Minibinder design against a phenazine biosynthesis-like family protein

The target was a phenazine biosynthesis-like family protein from Pseudomonadota.

Target sequence: MIFEKNKNMPVIRFLTKAVGTLSAVKLPDGLIEMSFPKRGPEQLETIPSSLLEGLSVRPKEVLKSQQAYFAIYENEQEVKTVVPDLRKLIELGPLDVVVTAPGKYHDFVSRYFWPANGGEEDPVTGSIHAGLAPFWASRLGKNNLVALQVSRRTGLLKCRVENDRVYVSGAAVQYLEGTIEIPSA

Starting binder sequence: MRLRVQLPDEDLPLVVDIDGDEVRAQVMRRDEDGVAHKAPNYLVRPVLDLDEGTVHVIIYKLDFDLN

Structure prediction before any mutation:
């Protein structure tokens, strides 16, 4: 008899930079769902000049979470057209930058820039939705939200805000299944 | 113990770490300079079988990044 800590459960644990160890659950419909603590952004008193200089379109509102600065725009087109100056945005480390607005066909849209943490633009950022979903849930008056991250690839995520948790789900496919033999010592 | 396994995509090595009865695994991605980074759009479910001396893996490609 072979036992695993989470045998027979489709729960997968993984480490993230933003929130530490998280788990994911494979849903019956083939989606992967993650659960996050709510990480809604808070107002800040002083907007760093590097943020404003690093975004080609001036945001209407700026907030901050433990993970990122939130640059709020009026519409989706502003989010699509903003050009990040990564050399300026890297000065905001260790925090990343998310730009977001109401969506035309989705509840909200976003783009995510992380030059201080090793990348440029992240195509679809699951963890930032722990902040985006509560923020937009409050602004839109609904707890079930459809988000589109409007990177070059784009990515569709479903968000559900419930109590102190945010559930984020997206599509996945099985890439590979296999068995690895452990070399003898 | 750390195992490095080449996946069919040569830019996506799999790293498996075994510590006693615990196992972790993640897919890495090589950048243009050959430096391997965590591949955030892949999720690995490893299952360690100490009696058989194996690790069974299921790898999911996600439409989103875990980070």

All structures were computed, and the effect of each mutation was inferred from those predictions rather than measured.

Step 1 made Val44→Leu in the binder's fifth strand, where the valine only grazed target Ile12. The predicted consequence was preserved binding, and the starting design remained the current lead. Leucine grazed Ile12 just as lightly, which suggested that a larger hydrophobic side chain had little to gain here.

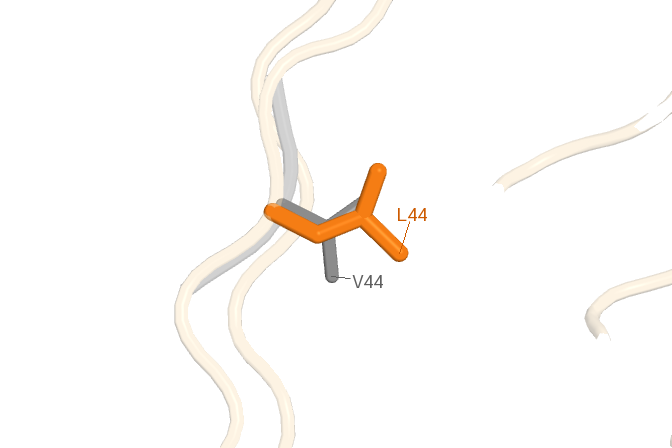
Binder Val44→Leu, with the old side chain in gray and the new in orange; target residues, blue in close-ups, were too distant to be drawn. Only one of the repeated predictions is pictured each time, with dashes for its possible hydrogen bonds; the discussion ignores those that don't recur across predictions.

Step 2 tried Val55→Gln in the sixth strand. The valine shared a backbone hydrogen bond with target Ile180 and rested against target Ile182. What the mutation did, basically, was sharply reduce predicted binding, and it was dropped. The variant could not be placed reliably on the target. A long polar side chain was probably a poor match for the two isoleucines.

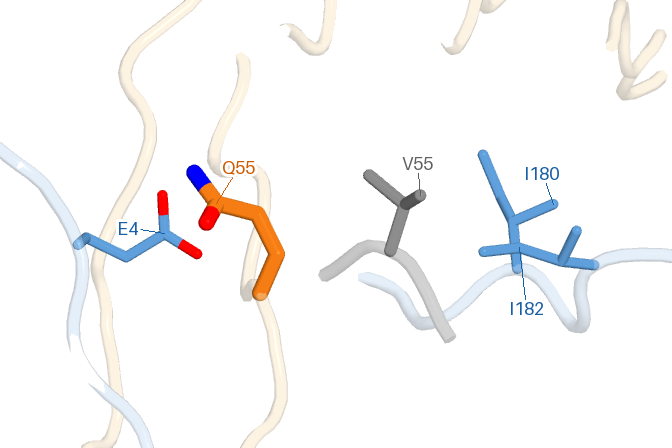
Val55→Gln, with the variant laid onto the earlier design's pose, beside target Glu4, Ile180 and Ile182.

Step 3 made Arg45→Phe in the fifth strand, where the arginine lay against target Ile12. Introduced into the binder, the mutation improved predicted affinity, and the variant became the current lead. The ring kept Ile12 and also reached target Pro10 and Ile32, while binder Leu7 and Asp9 picked up contacts with target Tyr175. An aromatic ring likely covered this nonpolar patch better than a charged side chain could.

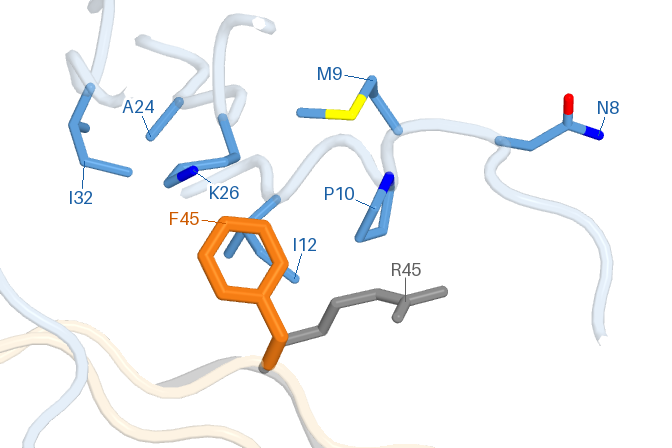
Arg45→Phe, with target residues including Pro10, Ile12, Ala24 and Ile32.

Step 4 tried Lys61→Asp in the sixth strand, at a residue paired through its backbone with target Val173. Incorporating it was not expected to alter affinity appreciably, and it was not kept. Aspartate made the same hydrogen bond. The charge reversal was probably tolerated because the contact ran through the main chain.

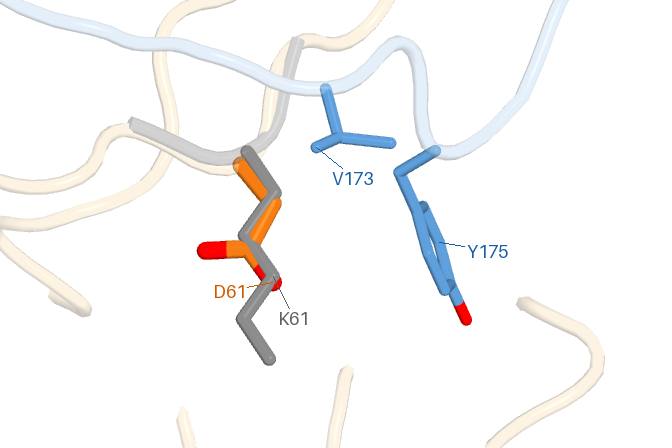
Lys61→Asp beside target Val173 and Tyr175.

Step 5 made Asn67→Val at the binder's C-terminus, where the asparagine's backbone was hydrogen-bonded to target Ser127. The predicted effect on affinity was beneficial, and Val67 joined Phe45 in the current lead. Valine lost the hydrogen bond and only brushed Ser127, so the contacts did not explain the gain.

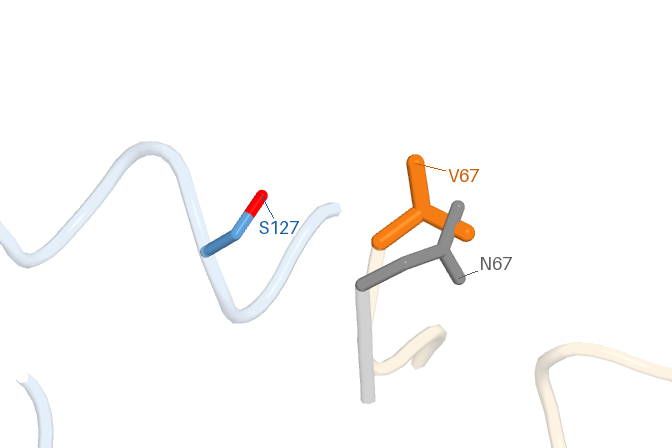
Asn67→Val beside target Ser127.

Step 6 combined Leu43→Pro + Phe45→Leu + Asp49→Arg in the fifth strand. Leu43 had touched target Phe14, Ala24 and Ile32, Phe45 had touched target Ile12 and Ala24, and Asp49 had no consistent partner. The predicted consequence was greatly weakened binding, and the set was discarded. Pro43 made no lasting contact, Leu45 and Arg49 met target Met1 and Glu4 respectively, and binder Leu3, Val5 and Pro8 left the target's C-terminal stretch. Proline may have distorted the strand and shifted the pose, though its share was not isolated.

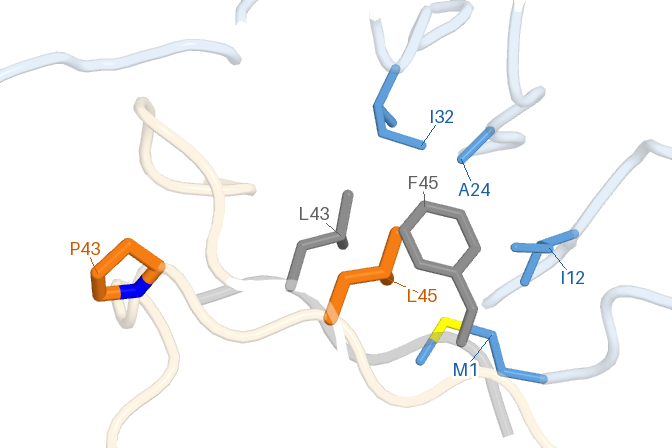
Phe45→Leu + Leu43→Pro, with the old binder laid onto the new pose, near target Met1, Ile12, Ala24 and Ile32.

Step 7 tried Val5→Ile in the first strand, where the valine sat against target Ile180. The mutation basically left predicted binding as it was, so Val5 stayed. Isoleucine met the same residue, and its extra carbon apparently added little to an existing hydrophobic contact.

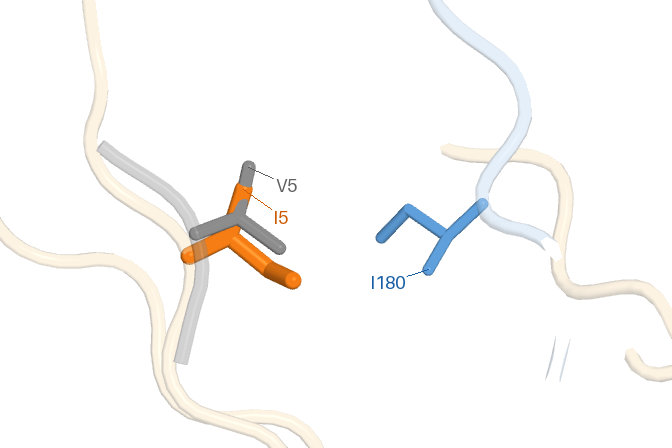
Val5→Ile beside target Ile180.

Step 8 made Leu62→Lys at the end of the sixth strand, where the leucine contacted target Ile32. With this mutation in the binder, predicted affinity was severely compromised, and Leu62 was retained. No dependable bound arrangement emerged. The likely cause was the loss of hydrophobic packing, compounded by a charge placed against a nonpolar surface.

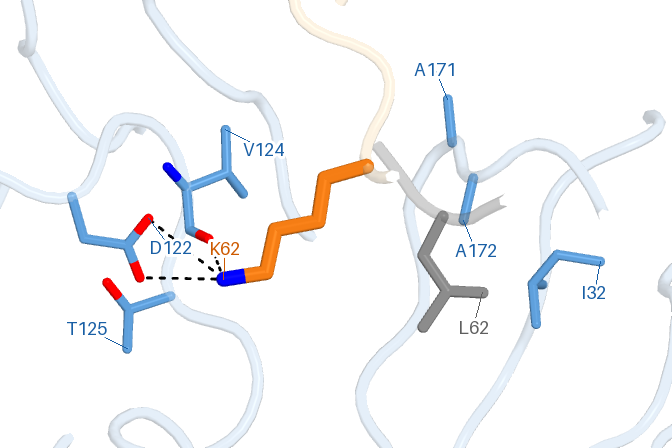
Leu62→Lys, with target residues including Ile32, Val124, Ala171 and Ala172.

Step 9 tried Leu12→Glu in a binder loop, where the leucine lightly touched target Tyr175. Incorporating it was predicted to reduce affinity, and the current lead stood. Glutamate had no regular contact with the target. So faint a lost contact hardly explained the result, although the leucine may also have supported its own loop.

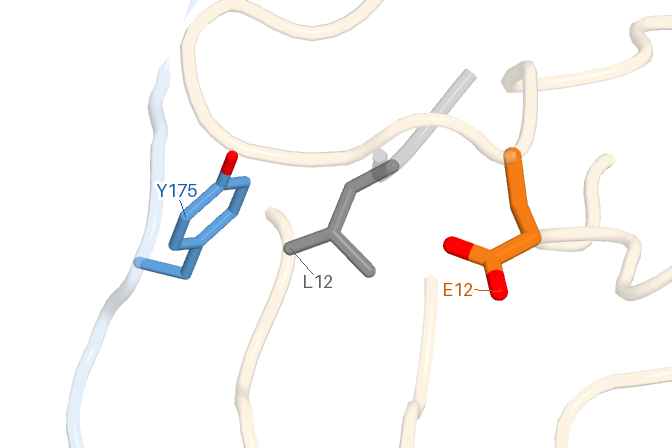
Leu12→Glu near target Tyr175.

Step 10 made Val55→Thr, at the sixth-strand valine that bonded to the backbone of target Ile180 and leaned on target Ile182. Essentially no effect on affinity was predicted, and valine was kept. Threonine held the backbone bond and packed against Ile180 instead. Its short, branched shape resembles valine's, which may be why it was tolerated where glutamine was not.

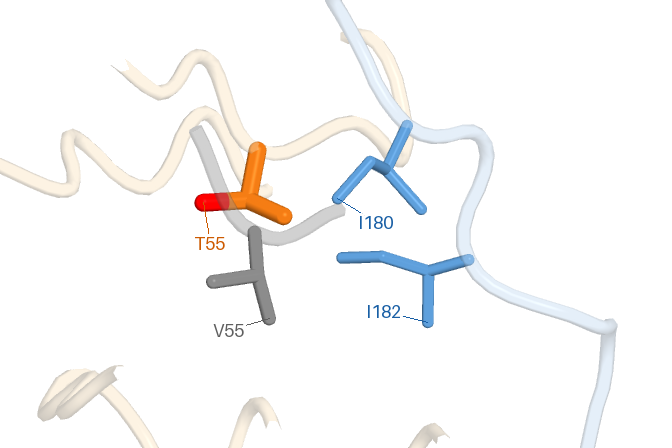
Val55→Thr beside target Ile180 and Ile182.

Step 11 tried Val55→Leu, replacing the same valine next to target Ile180 and Ile182. The computed consequence was preserved binding, and the current lead was unchanged. Leucine kept the backbone bond and touched both isoleucines, but binder Val57 lost target Ile180 and binder Thr54 lost target Glu181. The larger side chain seemed to redistribute packing without improving it.

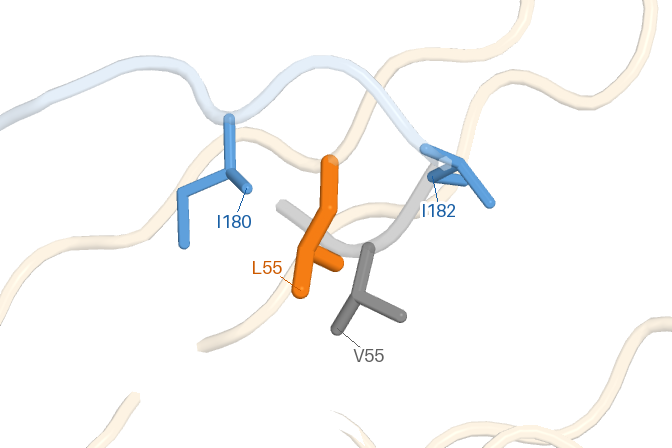
Val55→Leu beside target Ile180 and Ile182.

Step 12 combined Phe45→Leu + Val47→Glu + Val67→Asn. In the fifth strand, Phe45 had covered target Ile12 and Ala24, and Val47 had lain against target Phe3 and Lys5; the terminal Val67 had skimmed target Ser127. What the set did was reduce predicted binding, and it was not carried forward. Leu45 kept only Ile12, Glu47 formed a salt bridge with Lys5, and Asn67 hydrogen-bonded to Ser127 again. Losing the ring and undoing step 5 plausibly outweighed any benefit from the salt bridge.

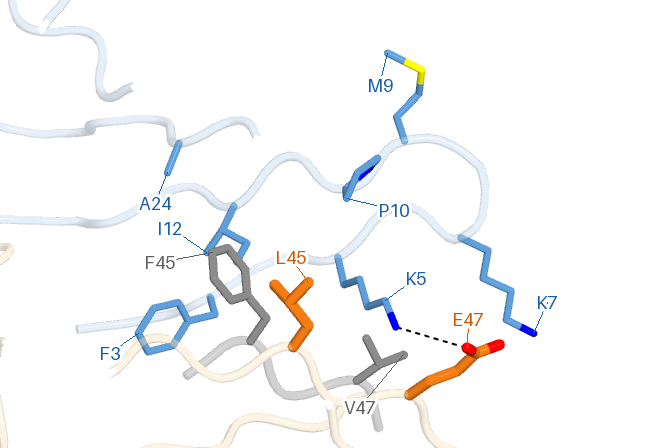
Phe45→Leu + Val47→Glu, with target residues including Phe3, Lys5, Ile12 and Ala24.

Step 13 combined Arg24→Pro + Tyr60→Arg + Lys61→Arg. Arg24, in the third strand, had touched target Met1. In the sixth, Tyr60 had contacted target Lys26, Ile32, Ala172 and Gln174, and Lys61 had paired with the backbone of target Val173. Introduced together, the mutations badly compromised predicted affinity and were rejected. The binder's position became too uncertain to assign contacts. Proline may have disrupted its strand, or Arg60 may have traded aromatic packing for repulsion from target Lys26; the effects could not be separated.

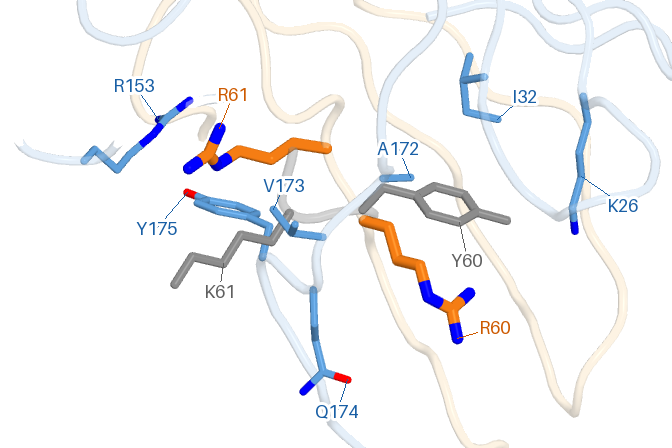
Tyr60→Arg + Lys61→Arg, with target residues including Lys26, Ile32, Val173 and Gln174.

Step 14 tried Leu62→Ala, at the sixth-strand leucine resting on target Ile32. Incorporating it was expected to reduce affinity, and leucine stayed. Alanine fell short of Ile32 and only grazed target Ala171 and Ala172, while binder Leu7 and Asp9 lost target Tyr175. Taken with the lysine variant, this suggested that the position needed both bulk and hydrophobicity.

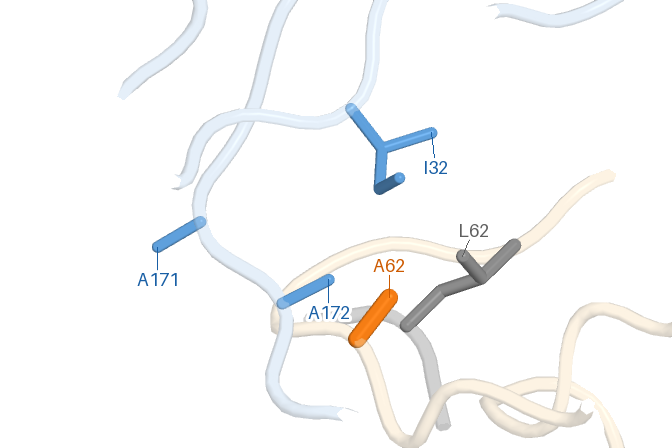
Leu62→Ala near target Ile32, Ala171 and Ala172.

Step 15 combined Pro8→Leu + Pro46→Tyr + Asp65→His. Pro8, in a loop, had sat against target Tyr175 and Leu176, and Pro46, in the fifth strand, against target Phe3. In the binder's tail, Asp65 had touched the like-charged target Asp122 and made backbone bonds with target Val124 and Gly126. The predicted effect on affinity was strongly detrimental, and none was kept. Leu8 and Tyr46 found no stable partners, whereas His65 retained the backbone bonds and hydrogen-bonded to Asp122. The proline replacements therefore looked the likelier cause, though neither was tested alone.

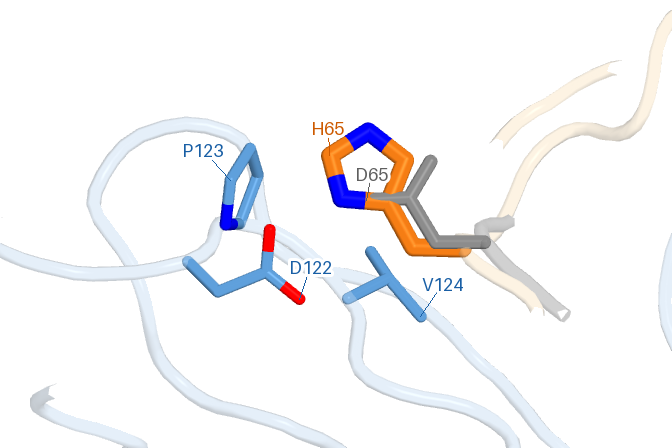
Asp65→His beside target Asp122, Pro123 and Val124.

Step 16 combined Val47→Glu + Gly53→Arg + Leu66→Ile. Val47, in the fifth strand, had touched target Phe3 and Lys5; Gly53, in the sixth, had paired with the backbone of target Ile182; and Leu66, in the tail, had contacted target Met34. The predicted consequence was strengthened binding, and all three entered the current lead. Glu47 formed a salt bridge with Lys5. Arg53 kept the backbone pairing, packed against Ile182 and hydrogen-bonded to the backbone of target Pro183. Ile66 stayed on Met34 and added a backbone bond with target Ser127. Any of these could have helped, but the salt bridge had also appeared in step 12, where predicted binding fell.

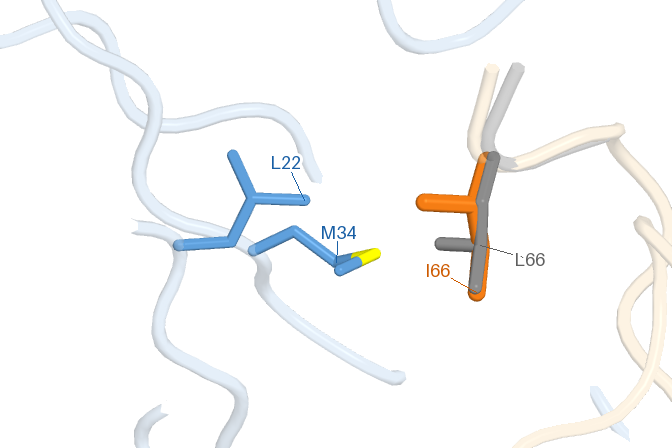
Leu66→Ile beside target Leu22 and Met34.

The best design overall came from step 16 and carried Arg45→Phe + Val47→Glu + Gly53→Arg + Leu66→Ile + Asn67→Val. Its predicted binding was far better than the starting design's, and its interface was modelled with confidence.

Final binder sequence: MRLRVQLPDEDLPLVVDIDGDEVRAQVMRRDEDGVAHKAPNYLVFPELDLDERTVHVIIYKLDFDIV

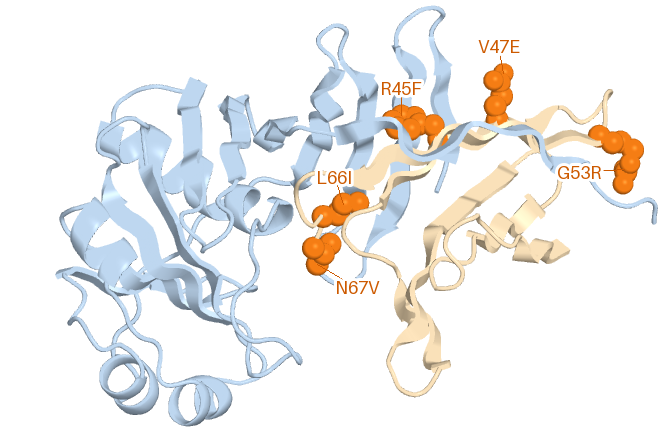
The whole final complex, with the target in pale blue, the binder in pale orange and the side chains that differ from the start as orange spheres.

Overall, the predictions favored a binder whose sixth strand and the residue after it, positions 53 to 63, paired backbone to backbone along target Ala171 to Ile182, with hydrophobic side chains packed alongside. The clearest preferences were an aromatic ring at binder position 45, over target Pro10, Ile12 and Ile32, and a bulky nonpolar residue at 62, against Ile32. Position 55 accepted valine, threonine or leucine, and positions 5, 44 and 61 tolerated the one replacement tried alone at each. In the tail, binder Phe64 and Ile66 covered target Met34, and valine was preferred to asparagine at 67 for unclear reasons. Glu47, Arg53 and Ile66 were supported only as a group.

The predictions disfavored glutamine at binder position 55, lysine or alanine at 62, and glutamate at 12. With less certainty, because those mutations came in sets, they also argued against putting new prolines into strands and against replacing binder Pro8, Pro46 or Tyr60.